# Editing a nanobody against bifunctional allantoicase/(S)-ureidoglycine aminohydrolase

The starting design is a 113-residue nanobody that sits on a patch of strands and loops of its target, bifunctional allantoicase/(S)-ureidoglycine aminohydrolase. All structures and outcomes described here are model predictions, and none comes from an experiment.

Target sequence: MSDATYYAPQGGLPPQTDLLTDRAIVTEAYTVIPRGVMSDIVTSVLPEWTNTRSWIINRPVAGGATTFAQLIVEVGPGGGADRPEPQPEVEGFVFVTQGTLTVTVGGERHVLTEGGFAYAPAGTDWSATNDGDANAVFVWIRKRYEPIAGHTPKPVAGNEKDIEPSAMPGTDGRWRTTRMLDPTDLAYDMHCNVVTFEPGASIPFAETHVMEHGLYMLEGKAVYHLNGDWVEVQAGDYLSLRAFCPQACYAGGPSNFRYLLYKDVNRQIAL

Starting nanobody: EVQLVESGGGVVQPGGSLRLSCVASRITYSIEFMAWYRQTPGNQRDWLATIIADRFIFYADSVKGRFTVSRDNAKNTVYLQMNSLRPEDTALYYCRDSFRGYWGQGTLVTVSS

Here is the predicted structure of the unmutated complex.
């Protein structure tokens, strides 16, 4: 019996013969991939990885209009990759949702447990191995890095559980953000956060902005109002929000609602 | 100038029932995202139930099965039906516009034998 803190997709549950009432939604403004849709056995080939399965849940090509890729990756015991990123211009962020993954970035070894994360700057050597005896599952975010003169990113690693969350202003501490990359450092071309809502908490206004989002639901339930549509989400679901998708979020309860957020950084973009 | 006014509190014996009302007035918007909370002395307000867009209803485990939230949009009113009341349900009960963060003044419920 898994005692993982976060939902981690396992593939194959529930059985394919169950009536699937949750279906993928793809619109011009947002995409929803429910956790049940990912139960299929079809996984992506990762040529640098051994004993590994993956699901690409977001990518920049063909109709998506996004600038990043996001994968869920399951690594069996003894599996991994010595050179997981073949493209030198691509930066990476790894967030462990189940088990333990040993990640070496820039020569420094990190043993990542649930909530553990690592950021690999573009062009930086990194490797990942599952040195344990159970499957490890992590979220992998990949993005083409756009350099800014005078700013060079450094590897980052830690655990989200060790970072003091910031309460959002005016929310009585019921909406909190844990920032795993320094949002004030111009060297980083992504924001990666864990966002926490207590039951009944909300964003106190509808938002719209140029920054695209990738949201992987870690815990709990919420209701979103996306581009005029009501969308219920739960742990294991994925949301992709395009630029200027109007969005509002209400945590449903009874538990906290928490998600891993990739947020585009609104930096000056090279043409 | 938006006001949320709770009513229906009072004294009741264990096992009894009460129905709380929350009337929204002086509003220029829909009250689609409403919640009920309660507070005992010296503690933070505890979330009890949420109703969103007449469609999505959520309850805290401590009240699920005993409390029911509903609404009447024609009257801009949200209700909390409380059944099988226990002494630990004694508290000041608040409604909240969860989207905009407005609170009512509260209505006192006392459950005593």
């Amino acid at each position: 019996m898994s005692d993982a803190t976060y939902y981690a997709p396992q593939g194959g549950l529930p059985p394919q013969t169950d009536l699937l009432t949750d279906r993928a939604i793809v619109t011009e403004a947002y995409t929803v991939i429910p956790r049940g849709v990912m139960s299929d056995i079809v996984t992506s080939v990762l040529p640098e990885w051994t004993n590994t399965r993956s699901w690409i849940i977001n990518r920049p090509v063909a109709g998506g209009a996004t600038t990043f890729a996001q994968l869920i990756v399951e690594v069996g015991p003894g599996g991994g990759a010595d050179r997981p990123e073949p493209q030198p211009e691509v930066e990476g962020f790894v967030f462990v949702t189940q088990g333990t993954l040993t990640v070496t970035v820039g020569g420094e070894r990190h043993v990542l447990t649930e909530g553990g994360f690592a950021y690999a700057p573009a062009g930086t050597d990194w490797s990942a191995t599952n040195d344990g005896d159970a499957n490890a599952v992590f979220v992998w975010i990949r993005k083409r890095y756009e350099p800014i003169a005078g700013h060079t990113p450094k590897p980052v690693a830690g655990n989200e559980k060790d970072i003091e969350p910031s309460a959002m202003p005016g929310t009585d501490g019921r909406w909190r953000t844990t920032r795993m990359l320094d949002p004030t450092d111009l060297a980083y071309d992504m924001h990666c956060n864990v966002v926490t809502f207590e039951p009944g908490a909300s964003i106190p206004f509808a938002e719209t902005h140029v920054m695209e989002h990738g949201l992987y639901m870690l815990e709990g339930k919420a209701v979103y109002h996306l581009n005029g549509d009501w969308v219920e989400v739960q742990a294991g679901d994925y949301l992709s929000l395009r630029a200027f998708c109007p969005q509002a979020c209400y945590a449903g309860g009874p538990s906290n609602f928490r998600y891993l957020l990739y947020k585009d950084v609104n930096r000056q973009i090279a043409l | 100038e938006v006001q949320l006014v709770e009513s229906g509190g009072g004294v009741v014996q264990p096992g009894g029932s009460l129905r709380l009302s929350c009337v929204a007035s002086r509003i220029t918007y829909s009250i689609e995202f409403m919640a009920w909370y309660r507070q005992t002395p010296g503690n933070q307000r505890d979330w009890l139930a949420t109703i969103i867009a007449d469609r999505f209803i959520f309850y805290a485990d401590s009240v699920k099965g005993r409390f029911t939230v509903s609404r009447d949009n024609a009257k801009n009113t949200v209700y909390l039906q409380m059944n099988s009341l226990r002494p630990e349900d004694t508290a000041l009960y608040y409604c909240r516009d969860s989207f905009r963060g407005y609170w009512g003044q509260g209505t006192l419920v006392t459950v005593s034998s």

Residues are numbered sequentially along each chain, without an antibody numbering scheme. The binder's CDR2 residues I52, A53, F56 and F58 cover a surface that includes target strand residues K221, V223, W230, E232 and Y250. F33 in CDR1 and F99 in CDR3 also meet target Y250. The binder's framework W47 rests on target loop residues P199, G253 and P254, while the backbones of binder R45 and S98 hydrogen-bond to target R174 and S202, respectively.

Each mutant is made from, and compared with, the best design so far, called the reference.

## F58Y

Predicted affinity rises with F58Y, and this mutant becomes the reference. In CDR2, F58 lies against target K221, V223, G252 and G253. Tyrosine gives up the V223 contact here but keeps the others and hydrogen-bonds to target E232. The gain probably comes from adding a polar partner for that carboxylate while retaining a flat ring over the glycines.

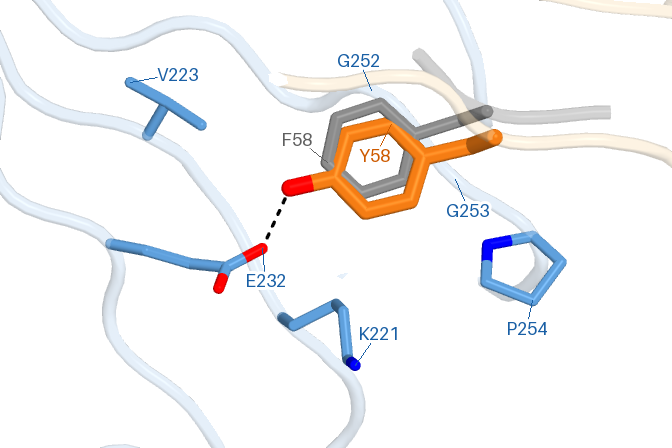
F58Y near target K221, V223, E232, G252 and G253, with the old side chain gray, the new one orange and target residues blue. Dashes in these pictures mark polar contacts in a single prediction; the discussion ignores those that don't recur across predictions.

## F33Y

The same substitution in CDR1, F33Y, is predicted to impair binding. F33 in the reference touches target G200, A201, S202 and Y250. Tyrosine forms hydrogen bonds to the backbone of target G200, A201 and A251, but binder T50, R96 and S98 lose theirs to the target backbone. The new bonds seem to come at the expense of existing ones, so an edit must be judged across the whole interface.

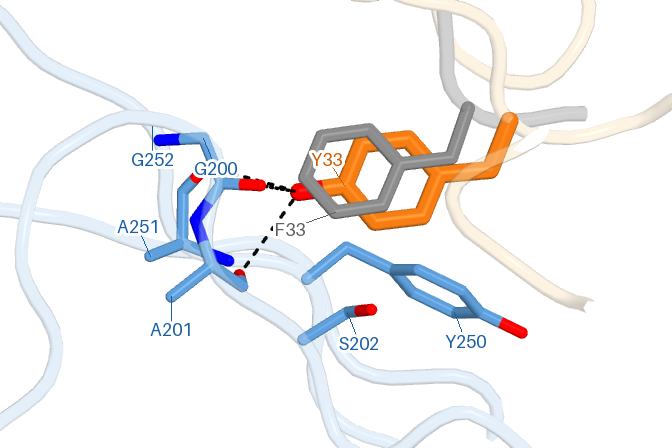
F33Y beside target G200, A201, S202, Y250 and A251.

## F56L

F56L underperforms by a wide margin in silico. The CDR2 ring it replaces covers target V223, W230 and E232, and with leucine the model cannot place the binder reliably. Leucine is hydrophobic too, but may lack the broad, flat face needed to span this surface.

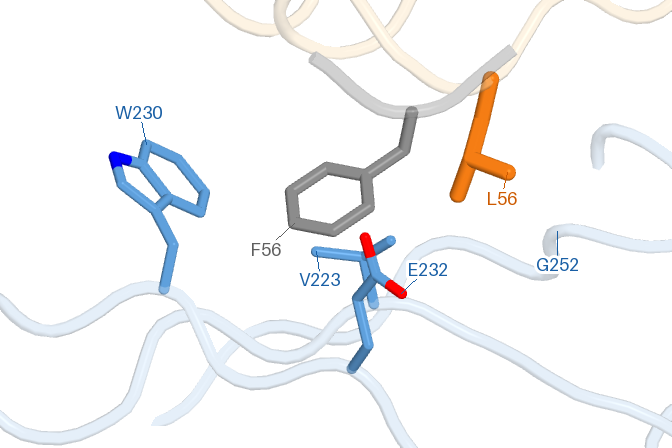
F56L with target V223, W230 and E232.

## F33L

By the score, F33L is inferior to the reference. Leucine keeps target Y250 and reaches W230, but leaves the G200–S202 loop. Binder W47 and D61 gain contacts with target G200 and P254, while binder T50 lets go of target G252 and I52 of Y250. The branched side chain may unsettle its CDR2 neighbours.

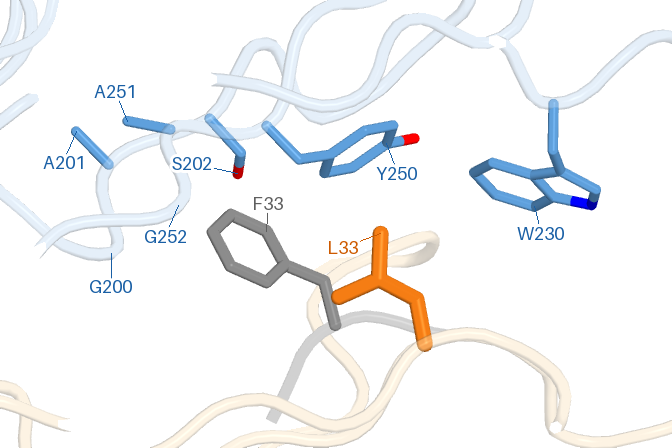
F33L among target G200, A201, S202, W230 and Y250.

## F56D

Predicted affinity falls steeply with F56D, and no dependable binding mode emerges. Aspartate removes the ring from target V223 and W230 and would bring a negative charge near target E232. Both are plausible costs, although leucine shows that this position can suffer without any added charge.

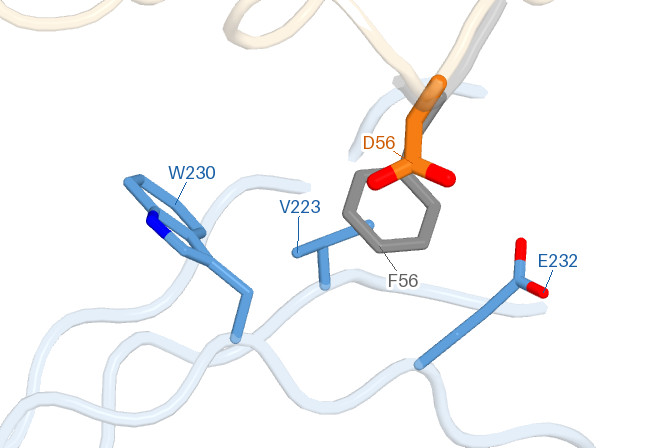
F56D laid onto the earlier design's pose, next to target V223, W230 and E232.

## F56M

F56M is also predicted to be severely damaging, leaving the binder's placement uncertain. Methionine is long, flexible and nonpolar, yet it does not substitute for the ring over target V223, W230 and E232. Together, the substitutions at 56 suggest that aromatic shape matters beyond hydrophobicity.

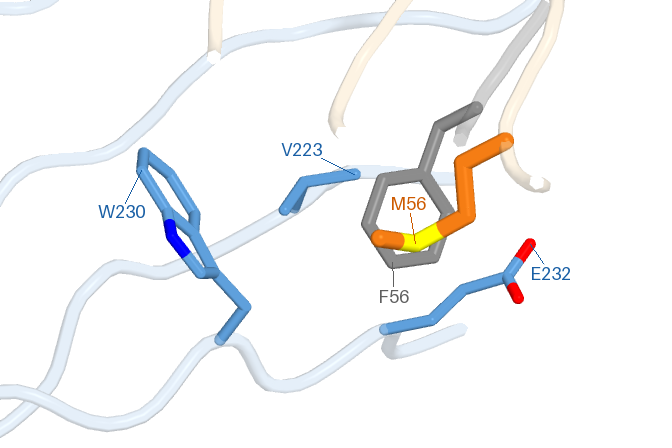
F56M alongside target V223, W230 and E232.

## S98D

S98D is predicted to impair binding greatly. This CDR3 serine hydrogen-bonds to the backbone of target G200 and, through its own backbone, to target S202. The aspartate mutant has no convincing docked structure. A carboxylate is larger, costlier to desolvate and unable to donate a hydrogen bond as a hydroxyl does, which may explain the loss.

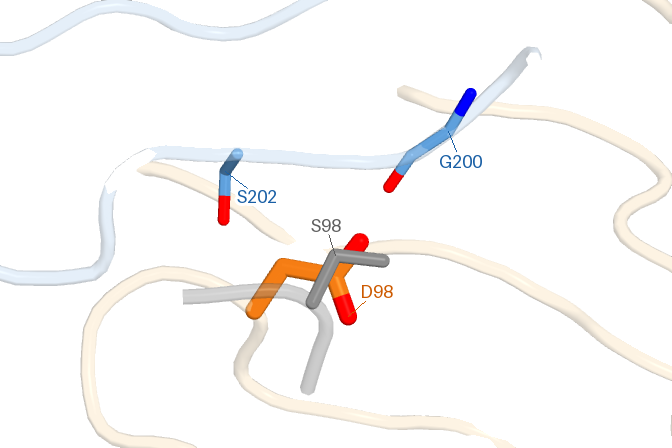
S98D by target G200 and S202.

## I52M

The I52M mutant is far inferior by the score. In CDR2, I52 nestles among target V223, W230 and Y250, whereas methionine yields no trustworthy complex. The compact, branched isoleucine probably fills this hydrophobic space in a way that a longer, more mobile chain cannot.

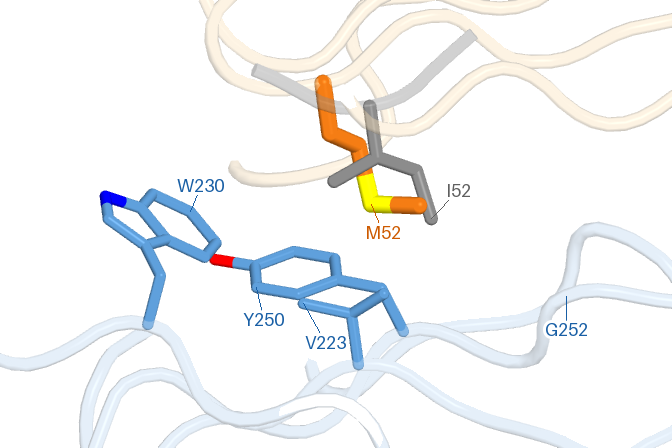
I52M amid target V223, W230 and Y250.

## A53F

With A53F, predicted affinity drops sharply. The methyl group of this CDR2 alanine touches target W230, and the model finds no settled arrangement with phenylalanine in its place. A ring might seem a natural partner for tryptophan, but there may be too little room for one.

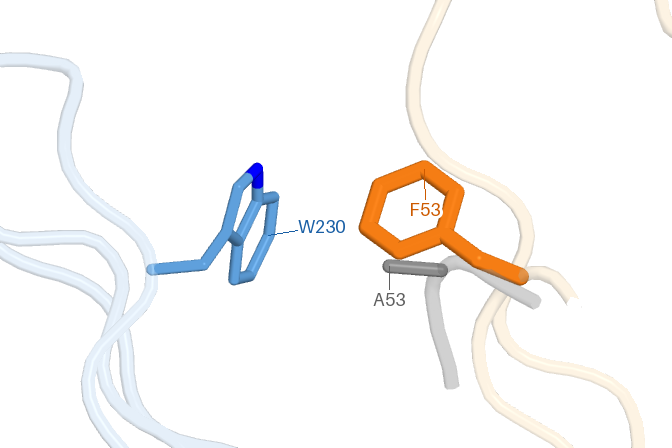
A53F next to target W230.

## F99P

F99P outperforms the reference in silico and is carried forward with F58Y. F99 in CDR3 contacts target P204, F205 and Y250, of which proline keeps only Y250. Binder R96 loses its hydrogen bond to target G200, and the S98 backbone its bond to S202. In exchange, binder E32 packs against and hydrogen-bonds to target Y250, and F33 reaches target G252. Proline may stiffen CDR3 or let CDR1 settle closer; the contacts alone do not decide the cause.

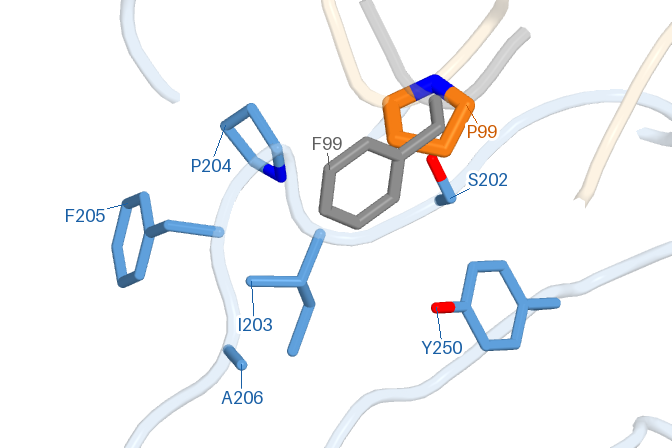
F99P near target S202, P204, F205 and Y250.

## R55K

R55K is predicted to be tolerated, with essentially no change, so the reference stays. R55 in CDR2 only grazes target W230, and lysine makes no lasting contact. A swap that preserves charge at the edge of the interface probably has little to disturb.

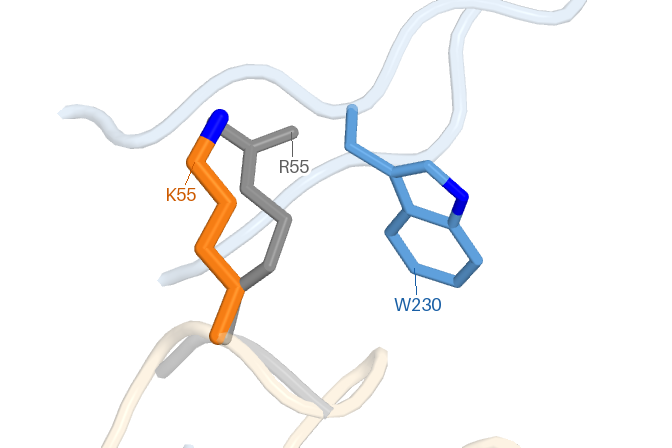
R55K and target W230.

## T50P

Predicted affinity falls with T50P. T50 in CDR2 rests on target G252 and hydrogen-bonds to its backbone. Proline keeps the packing but has no donor for the bond. Binder W47 and Y58 add packing on target G252 and E232, while F33 loses target A201 and S98 its bond to G200. The lost hydrogen bonds, or strain from proline in the binder's backbone, may outweigh the additions.

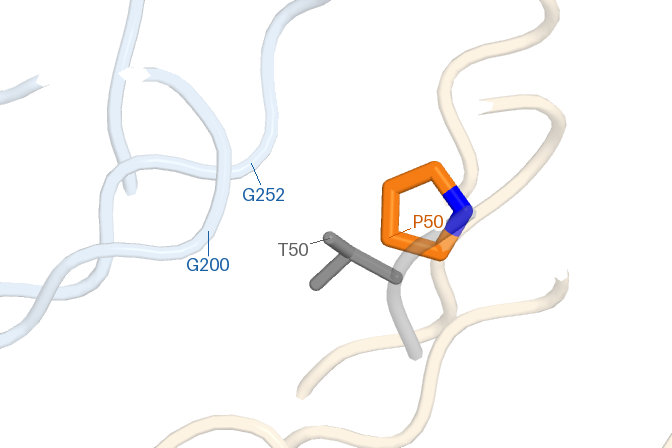
T50P with target G200 and G252.

## Y58T

Y58T is predicted to be highly damaging, and its position on the target becomes unclear. Threonine retains a hydroxyl, but is probably too short to reach target E232 or to cover K221, G252 and G253 as tyrosine does. The ring appears to serve both as a contact surface and as a spacer for the hydroxyl.

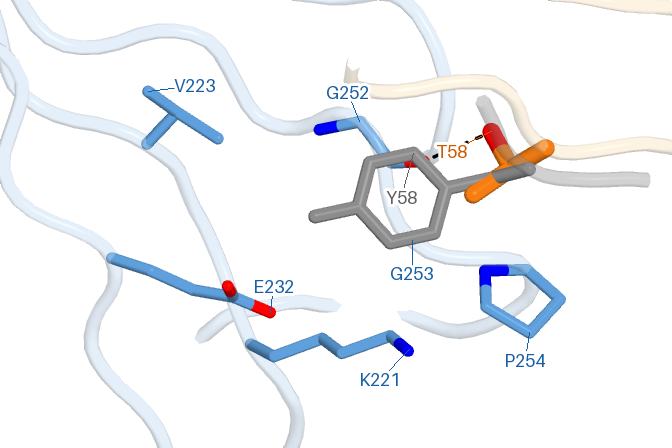
Y58T near target K221, E232, G252 and G253.

## R96K

R96K scores about level with the reference and is not kept. R96 in CDR3 forms a salt bridge with target D172, but also lies near the positively charged target R174. Lysine hardly reaches D172. The attraction and repulsion may roughly cancel, leaving the salt bridge worth little overall.

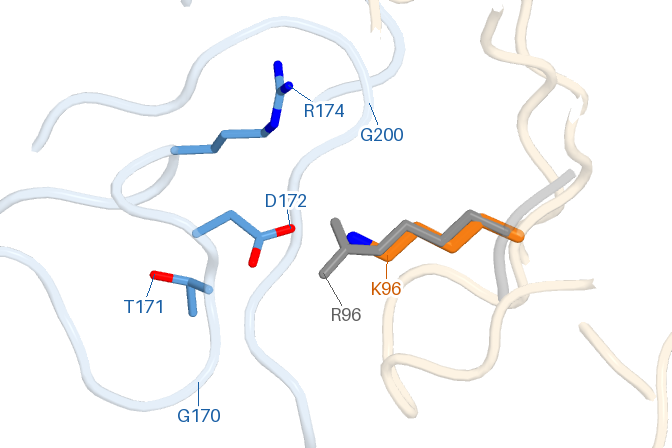
R96K beside target D172 and R174.

## F33A

F33A is predicted to be advantageous and joins F58Y/F99P in the reference. The F33 ring contacts target G200, A201, S202, Y250 and G252, while alanine touches only Y250. Binder W47 and T50 now meet target G200, and D61 meets P254. Binder E32 loses its hydrogen bond to target Y250, and T50 its hold on G252.

Removing bulk may let the binder seat itself better, where tyrosine and leucine still take up room. That inference is tentative: leucine gains similar W47 and D61 contacts yet underperforms, and only alanine is tested together with P99.

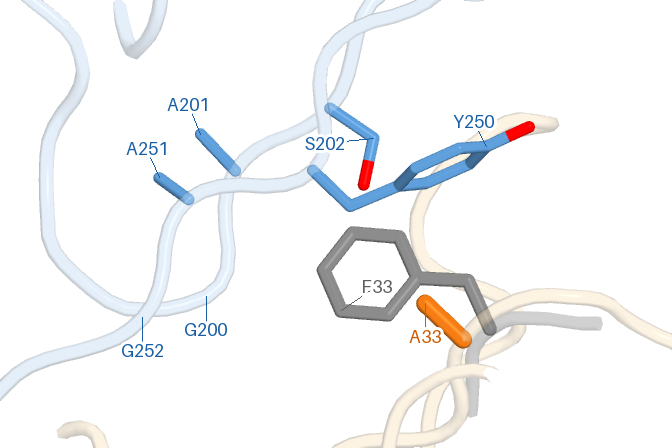
F33A among target G200, A201, S202, Y250 and G252.

## Y58R

Y58R underperforms heavily in silico and is discarded. Arginine makes a salt bridge with target E232, lies on G252 and G253 and hydrogen-bonds to the G253 backbone, but abandons K221 and V223. Binder T50 returns to target G252 and F56 touches W230, while the W47 and T50 contacts with G200 and the D61 contact with P254 disappear. As with threonine, the missing aromatic ring is the likely cost, and a salt bridge does not repay it.

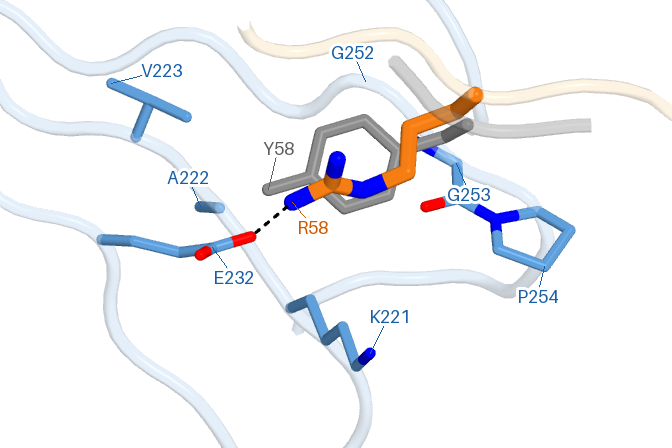
Y58R with target K221, V223, E232, G252 and G253.

## The resulting design

The best design is F33A/F58Y/F99P. It is far superior to the start by the score, and its interface is modelled with confidence.

Final nanobody: EVQLVESGGGVVQPGGSLRLSCVASRITYSIEAMAWYRQTPGNQRDWLATIIADRFIYYADSVKGRFTVSRDNAKNTVYLQMNSLRPEDTALYYCRDSPRGYWGQGTLVTVSS

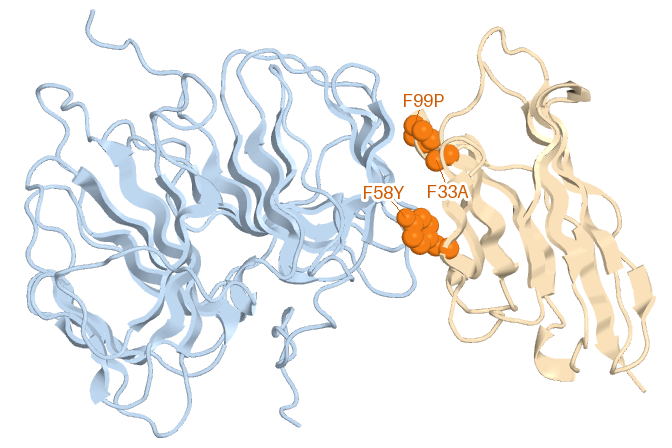
The whole final complex, with the target pale blue, the binder pale orange and the side chains that differ from the start as orange spheres.

## What this target wants from a binder

The predictions favor a closely fitted CDR2 on the target's strands. That means branched, hydrophobic I52 among target V223, W230 and Y250, small A53 against W230, and aromatic F56 over V223 and E232. Position 58 does best with tyrosine, whose ring covers target K221, V223, G252 and G253 while its hydroxyl bonds to E232.

Around target Y250 and the G200–S202 loop, the models prefer compact binder residues: alanine at 33 together with proline at 99, threonine at 50 and a hydrogen-bonding serine at 98. Binder E32 packs against target W230 and Y250, and framework W47 and D61 meet the loops around P254, though none of these is tested by an edit. Binder positions 55 and 96 accept either arginine or lysine.

The predictions argue against giving up the rings at 56 or 58, and against methionine at 52, bulk at 53, aspartate at 98, proline at 50, and tyrosine or leucine at 33. They favor a new hydrogen bond or salt bridge only when the surrounding fit survives it.